# Shaping a minibinder for an Oceanicoccus Hpt domain

Target, an Hpt domain-containing protein from unclassified Oceanicoccus: MSDAHQHLDLDALKELQLVMGEEFSLLAKTFISDSSLRLEGIREAIAAQNPEAIRRAAHGFKGSSSNMAAPKLTHLCRSLEELGYNGCTEGSEQLEQDIIAEYEQVKQALEAFL

Starting binder, 69 residues long: SEEEEIKEAAKVMLKALLAMFDDDPDRVLEFAKEHKEEVAKAPKTPKSLRSMEILDYVEEEAKKRKAAQ

Co-folded model of the target and the binder:
């Protein structure tokens, strides 16, 4: 029994891996490396209490996480993006914590998938 | 066809890289150049030749996007 299916769309990842071949590993490693910067950007936007900055930072991570077949992470980023789009900051700190926890699960699942 | 599979892989890679690099084709070009240099150092095998073809296509499409801006 594997917990990876809770964090990654494994069928989509297998299809991505078949299409990409050797380049899948490069893409996954690039995503993991870039994600640290994405999380820092979200943290900074929330600390600034700037809804537009929150929207932009969440939008970026939503895009990259979607391309790596991480539906829960994508959904959480979409929720944070919507919060910022609506000019709100309340709830953003909890969403950030949820994003961090989900990303750690995504990272572990991607590393095991490789 | 093999050529179509390479183009599909390159399009997927380009889309993902643009998302990671905030739609900046210069960052995609730099990424492609660096990884082509690493592939070129490796022995030529079917895998490394395929990798080079994918990166060539990614580089060419990124150049087109830069020129269109």
């Amino acid at each position: 029994m594997s917990d990876a299916h809770q964090h990654l769309d494994l069928d989509a990842l297998k299809e991505l891996q078949l299409v990409m071949g050797e380049e899948f590993s490069l893409l996954a490693k690039t995503f993991i490396s870039d994600s640290s910067l994405r999380l820092e950007g979200i943290r900074e936007a929330i600390a600034a209490q700037n809804p537009e900055a929150i929207r932009r930072a969440a939008h970026g991570f939503k895009g990259s996480s979607s391309n790596m077949a991480a539906p829960k992470l994508t959904h959480l980023c979409r929720s944070l993006e919507e919060l910022g789009y609506n000019g709100c900051t309340e709830g953003s700190e909890q969403l950030e914590q949820d994003i961090i926890a989900e990303y750690e699960q995504v990272k572990q699942a991607l590393e095991a998938f490789l | 066809s093999e050529e179509e599979e390479i183009k599909e892989a390159a399009k997927v890679m380009l889309k993902a890289l643009l998302a990671m690099f905030d739609d900046d084709p210069d960052r995609v070009l730099e990424f492609a150049k660096e990884h082509k240099e690493e592939v070129a150092k490796a022995p030529k095998t079917p895998k490394s030749l395929r990798s080079m073809e994918i990166l060539d296509y990614v580089e060419e499409e990124a150049k087109k996007r830069k020129a269109a801006q």

The site lies on the target's helices. It runs from a hydrophobic patch at V19 and M20, past acidic E22 and E23, across L26, L27, T30 and F31, to D34 and R38. All structures and binding outcomes here are computed, and none has been tested experimentally.

Each variant is built on the best design so far, called the reference, and compared with it.

## 1. A9M

Binder A9, in helix 1, rests against target V19 and M20. Would A9M mature affinity?

No, predicted affinity erodes sharply. The variant has no reliable modeled placement, so the cause is uncertain, but methionine may be too long for this space. The starting design remains the reference.

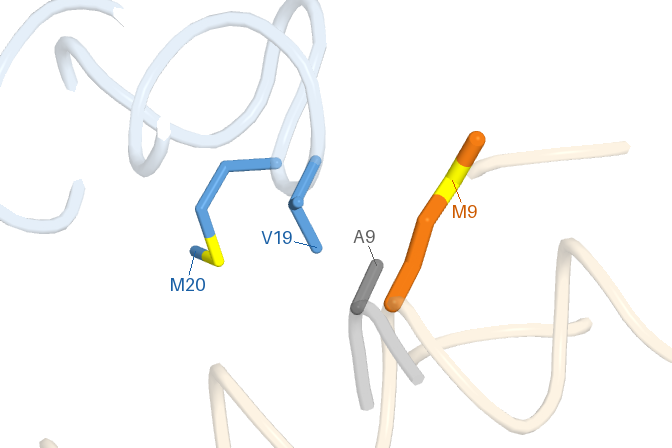
A9M beside target V19 and M20, with the old side chain gray, the new one orange and target residues blue. The close-ups each come from a single predicted structure, whose polar contacts are dashed; the discussion ignores those that don't recur across predictions.

## 2. A19E

The backbone of binder A19, in helix 1, hydrogen-bonds to target R38. Does A19E improve binding over the reference?

No, predicted binding is on a par. Glutamate only grazes target R38, G63 and N67, apparently gaining little from the nearby positive charge. The mutation is not kept.

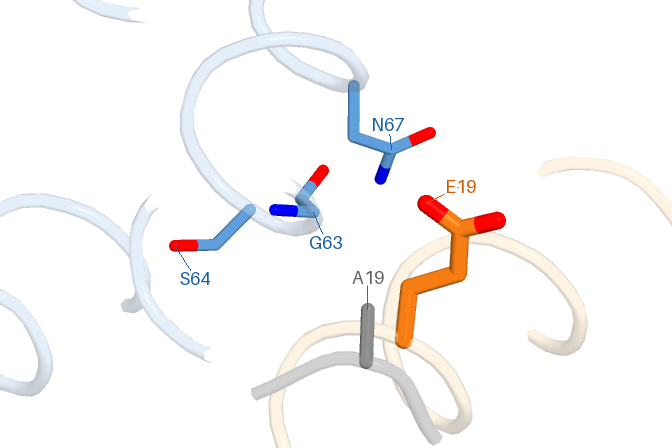
A19E with target G63, S64 and N67.

## 3. F31H

Binder F31, in helix 2, lies against target L26 and T30. Is F31H enhancing, neutral or detrimental for affinity?

It is predicted to be detrimental. Histidine touches target T30 and hydrogen-bonds to it but loses L26, while binder A9 loses target M20. The polar bond probably cannot repay the lost hydrophobic packing, and phenylalanine stays.

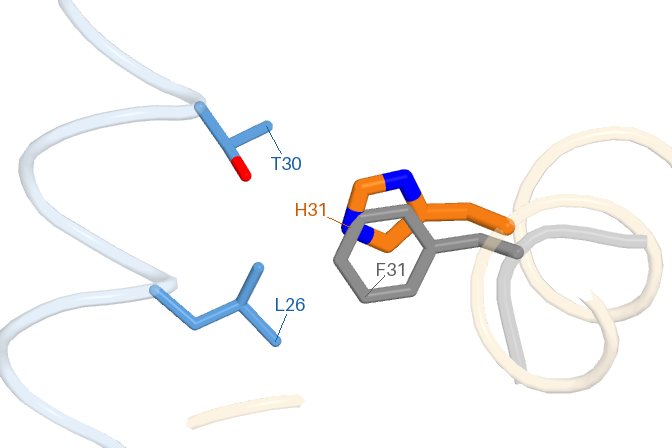
F31H with target L26 and T30.

## 4. H35M

Binder H35, a turn further along helix 2, also contacts target L26. Does H35M do anything to binding?

Yes, it greatly weakens predicted binding and is discarded. Methionine might seem a natural partner for leucine, but no trustworthy complex emerges, leaving the loss unexplained.

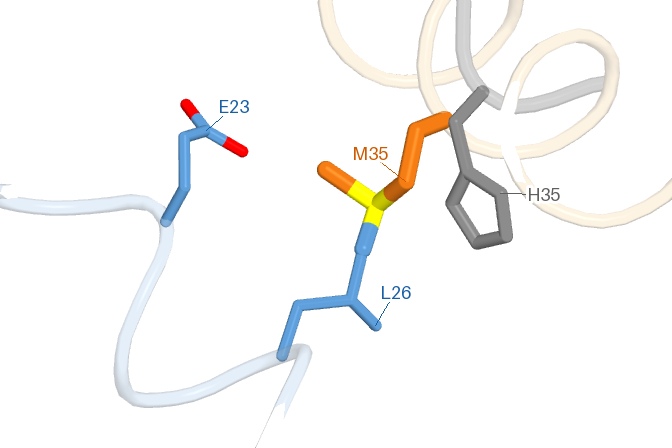
H35M with target E23 and L26.

## 5. M20I

Binder M20, in helix 1, contacts target L27, T30, F31 and D34, and its backbone hydrogen-bonds to R38. Is binding increased, decreased or unchanged by M20I?

Predicted binding increases, making this the new reference. Isoleucine holds all those contacts except L27. Binder M13, L17 and A19 now reach target L26, L27 and N67, respectively, although binder A9 loses target M20. The shorter, branched side chain may let the helix settle closer.

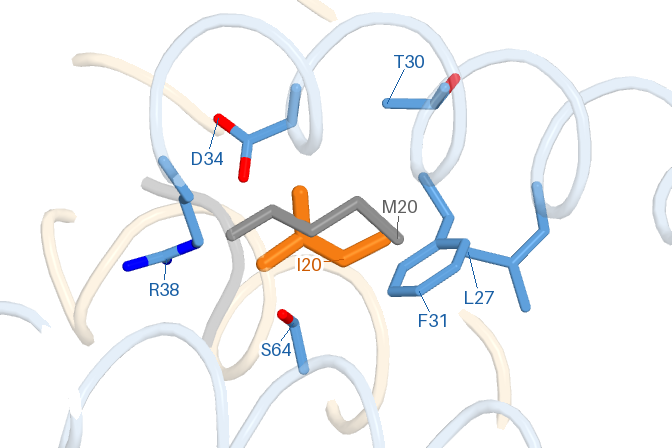
M20I with target L27, T30, F31, D34 and R38.

## 6. F21R

Binder F21, in helix 1, leans on target T30. Is binding preserved with F21R?

No, it is predicted to fall, so phenylalanine stays. Arginine merely skims target T30, D34 and R38, and binder E8 and M13 lose target V19 and L26, respectively. It seems to surrender aromatic packing without earning a salt bridge.

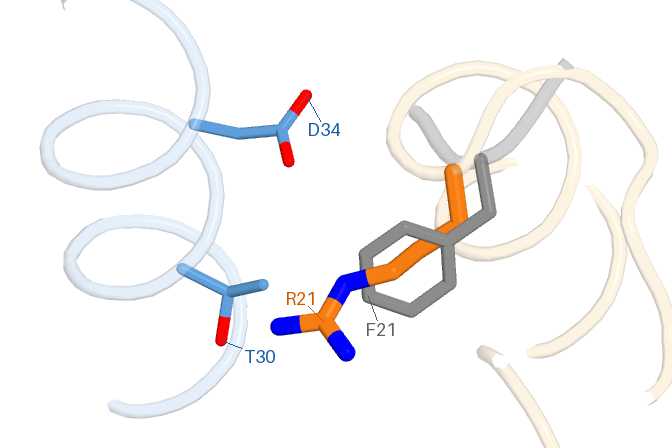
F21R with target T30 and D34.

## 7. A16S and I20R

In helix 1, binder A16 touches target L27, while binder I20 meets target T30, F31, D34 and, through its backbone, R38. Would A16S with I20R mature affinity?

No, computed affinity drops steeply and both are discarded. No dependable bound arrangement is found. Polar groups may be costly to bury here, but the effects of the two mutations cannot be separated.

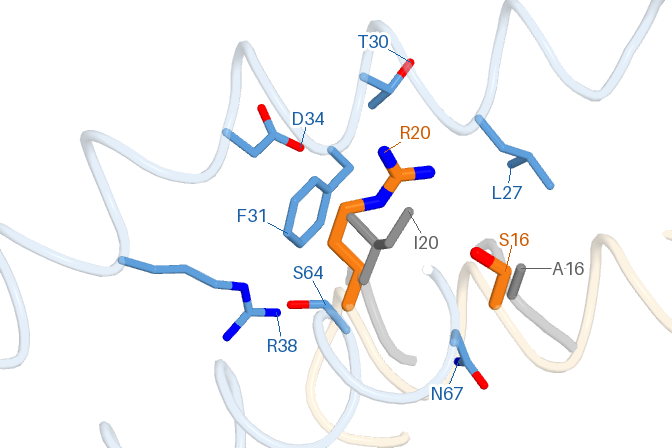
I20R and A16S with target L27, T30, F31, D34, R38 and N67.

## 8. A16G

Binder A16 rests its methyl group on target L27. Compared with the reference, does A16G improve binding?

Yes, predicted binding improves, and glycine joins the reference. It only brushes target L27 and N67, and binder A9 and R50 lose their contacts with target V19. These losses do not explain the gain, though removing the methyl group may relieve crowding.

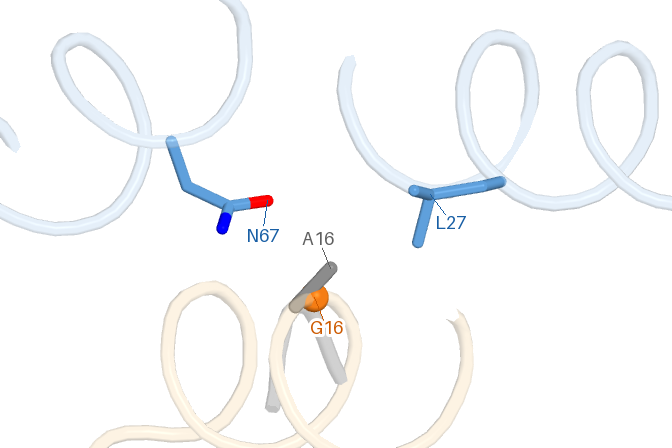
A16G with target L27 and N67.

## 9. G16V and S51Y

Binder G16 lightly touches target L27 and N67, and binder S51, in helix 3, hydrogen-bonds to target E23. Are G16V and S51Y together enhancing, neutral or detrimental?

The prediction is strongly detrimental, and neither is kept. Valine contacts target L27, while tyrosine trades the hydrogen bond for packing against target E23 and L26. Binder M13, I20 and R50 all lose contacts, suggesting that added bulk at either position props the interface apart.

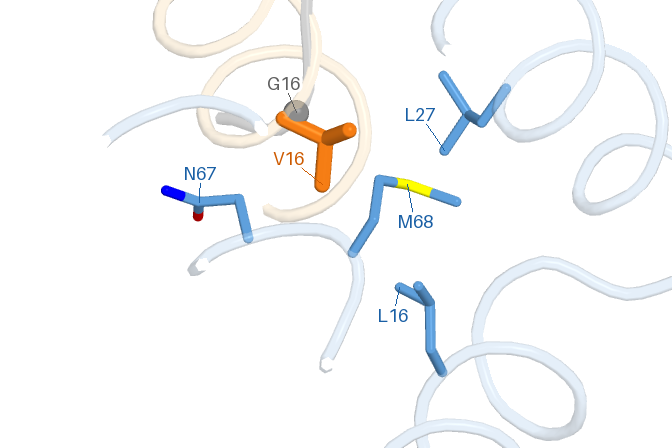
G16V with target L16, L27, N67 and M68.

## 10. V12H and H35Q

Binder V12, in helix 1, covers target V19 and M20, and binder H35 meets target L26. Does V12H with H35Q affect binding at all?

Not really: the pair is predicted to be neutral and is not adopted. Histidine adds target L16, glutamine retains target L26, and binder I20 loses target L27. Both positions seem to accept polar residues that preserve packing, though opposing effects could cancel.

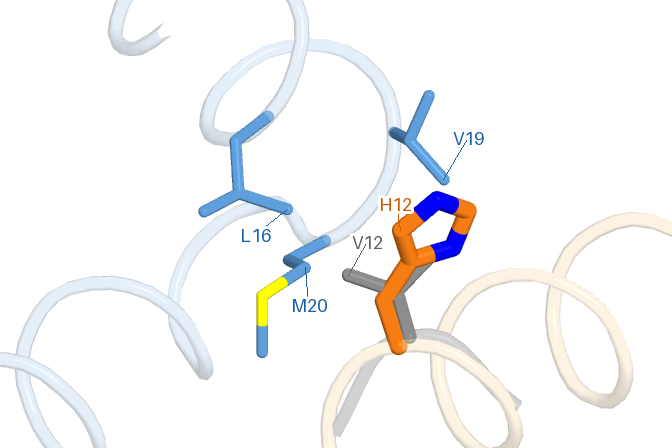
V12H with target L16, V19 and M20.

## 11. I20E and F31M

In the reference, binder I20 contacts target L27, T30, F31, D34 and R38, while binder F31 covers target L26 and T30. Do I20E and F31M leave binding increased, decreased or unchanged?

Modeled binding is greatly decreased, and the reference stands. Glutamate keeps target F31 and the backbone bond to R38 but sits near negatively charged D34. Methionine scarcely reaches target L26. Charge repulsion and lost packing could both contribute.

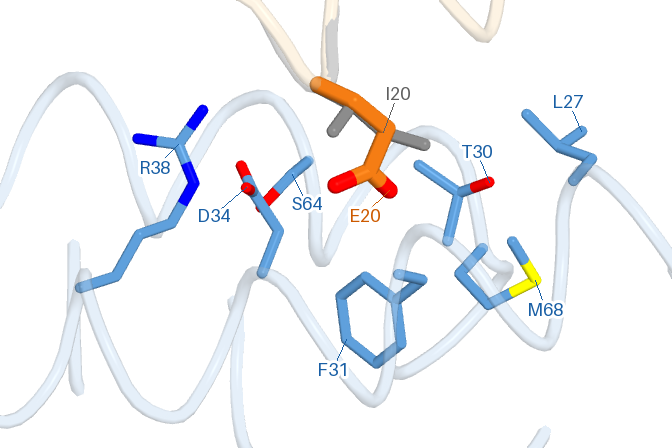
I20E with target L27, T30, F31, D34 and R38.

## 12. E8Y and F21V

In helix 1, binder E8 touches target V19 and binder F21 touches target T30. Is binding preserved with E8Y and F21V?

No, predicted binding is much reduced and the pair is dropped. The binder's placement becomes uncertain. Tyrosine might crowd the interface, or valine might fill the aromatic ring's space poorly, but neither is tested alone.

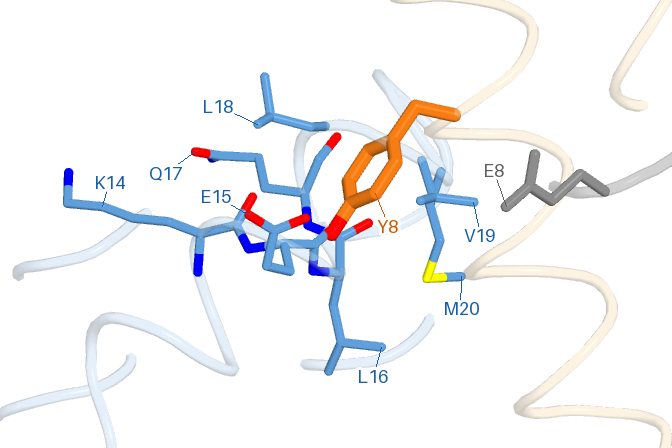
E8Y, with the variant laid onto the earlier design's pose, beside target residues K14 through M20.

## 13. M13W and I20Y

Binder M13, in helix 1, contacts target M20, E23 and L26, while binder I20 sits among target L27, T30, F31, D34 and R38. Would M13W with I20Y count as affinity maturation?

No, expected affinity erodes severely, so neither is retained. There is no convincing complex to inspect, but the large aromatic rings plausibly overfill a closely fitted surface.

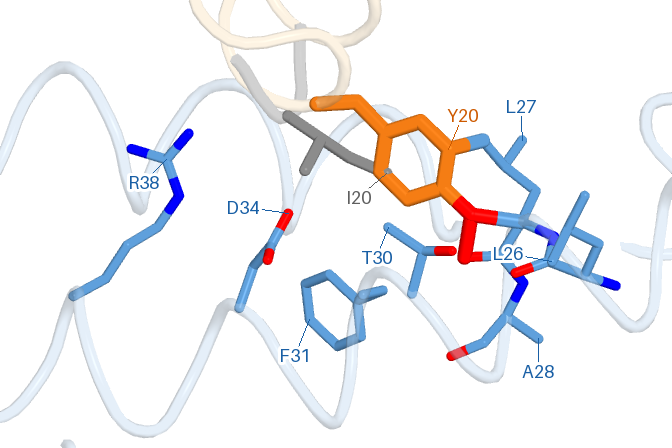
I20Y with target L26, L27, T30, F31, D34 and R38.

## 14. V12L and L55F

Binder V12 contacts target V19 and M20, whereas binder L55, in helix 3, has no consistent partner on the target. Do V12L and L55F improve on the reference?

Yes, predicted binding improves, and both carry forward. Leucine adds target L16 and phenylalanine reaches target L26, although binder E8 and I20 loosen from target V19 and L27, respectively. Broader hydrophobic coverage probably helps, but this variant cannot apportion the credit.

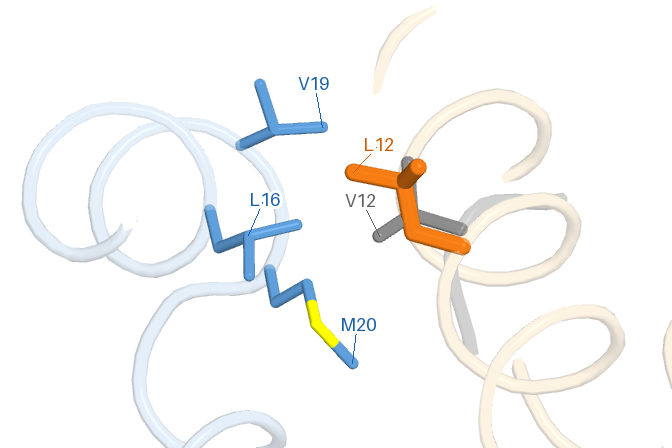
V12L with target L16, V19 and M20.

## 15. F55R

Binder F55 now rests on target L26. Is F55R enhancing, neutral or detrimental?

It is computed to be detrimental, so phenylalanine remains. Arginine leaves target L26 for a salt bridge with E23, and binder M13 loses its contact with that glutamate. Despite contacts regained by binder I20 and R50, charge pairing seems a poor substitute for nonpolar packing here.

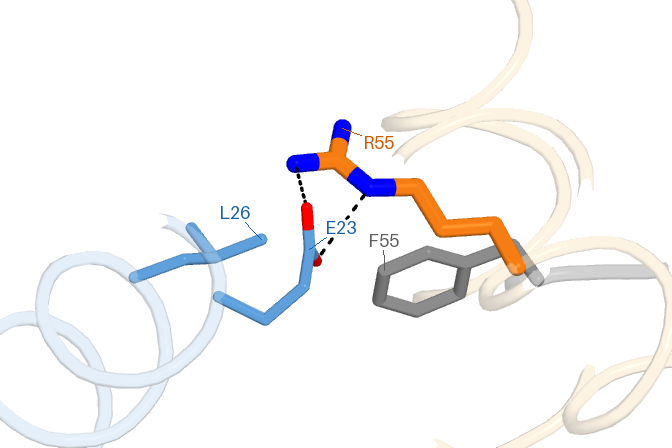
F55R with target E23 and L26.

## 16. K47E and I54T

In helix 3, binder K47 forms a salt bridge with target E22, and binder I54 lies against target E23. Does K47E with I54T do anything to binding?

Not really: the predicted effect is neutral, and the pair is left out. The new glutamate sits against like-charged target E22, threonine hardly reaches target E23, and binder A9 regains target M20. The original contacts may contribute little, perhaps because water screens the charges.

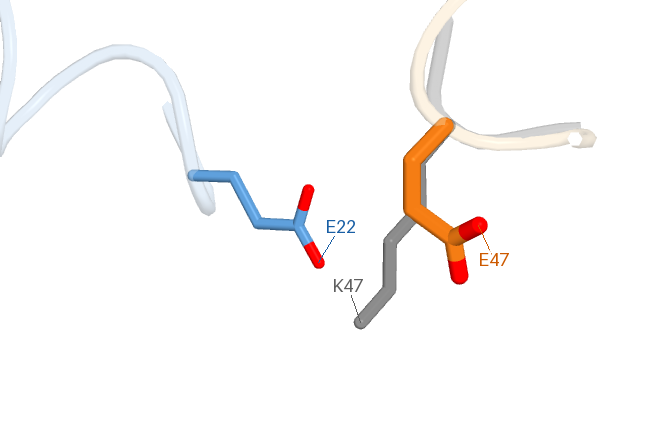
K47E with target E22.

## 17. L12N

Binder L12 spans target L16, V19 and M20. Does L12N leave binding increased, decreased or unchanged?

Predicted binding is essentially unchanged, and leucine stays. Asparagine keeps target L16 and M20, while binder E8 picks up target V19. This tolerance hints that the earlier paired gain owes more to L55F than to V12L.

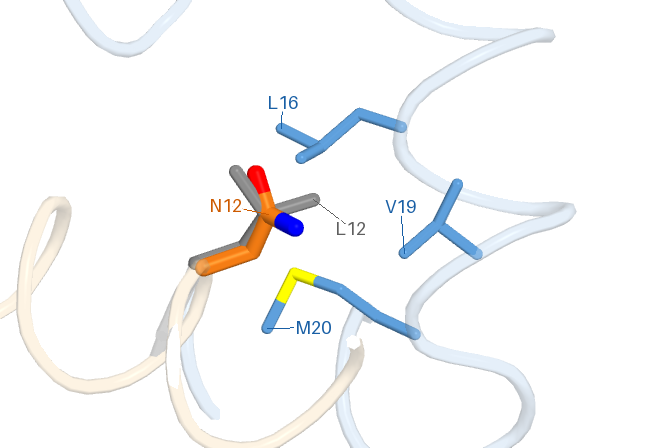
L12N with target L16, V19 and M20.

## 18. D22E

Binder D22, in the loop after helix 1, forms a salt bridge with target R38. Is binding preserved with D22E?

Yes, modeled binding is essentially preserved. Glutamate keeps the bridge and also lies against the arginine, suggesting that either acidic side chain can reach it. The reference retains aspartate.

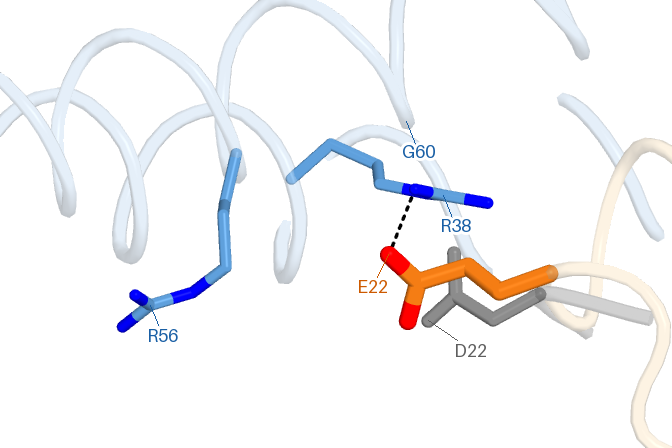
D22E with target R38, R56 and G60.

## 19. E8R

Binder E8 makes only glancing contact with target V19 in the reference. Would E8R mature affinity?

No, predicted affinity stays flat and the mutation is not kept. Arginine touches target V19 just as lightly, so charge probably matters little at this edge.

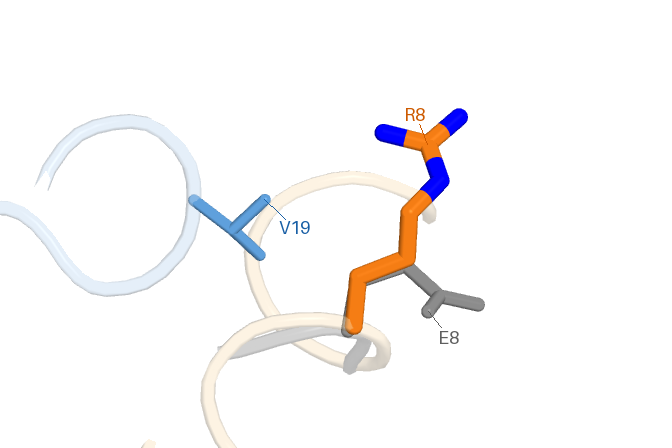
E8R with target V19.

## What does this target want from a binder?

The best design carries V12L, A16G, M20I and L55F. It is predicted to bind far better than the start, with a confidently modeled interface.

Final sequence: SEEEEIKEAAKLMLKGLLAIFDDDPDRVLEFAKEHKEEVAKAPKTPKSLRSMEIFDYVEEEAKKRKAAQ

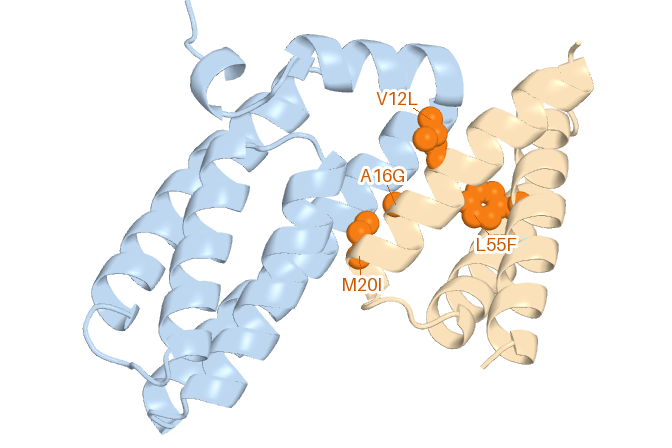
The final complex, with the target pale blue, the binder pale orange and side chains that differ from the start as orange spheres.

The predictions favor a close, largely hydrophobic fit along binder helix 1. Glycine is preferred to alanine at position 16, and isoleucine to methionine at position 20, facing target T30, F31 and D34. Binder M13 and L17 cover target L27, with M13 also reaching target M20, E23 and L26. Alanine at binder position 9 and phenylalanine at 21 are best left in place.

Around target L26, the predictions favor phenylalanine at binder positions 31 and 55 and histidine at 35, where glutamine appears tolerable and methionine does not. Either acidic residue at binder position 22 pairs with target R38, and binder S51 supplies a hydrogen bond to target E23. Binder position 12 accepts varied side chains, and charge reversal is tolerated at 8 and, alongside I54T, at 47.

The predictions discourage methionine at binder position 9 and replacing the phenylalanines at 21, 31 or 55 with polar or charged residues, even when a hydrogen bond or salt bridge results. Extra bulk at 8, 13, 16 or 51, and charged or aromatic residues at 20, also look risky, although that evidence comes from paired mutations.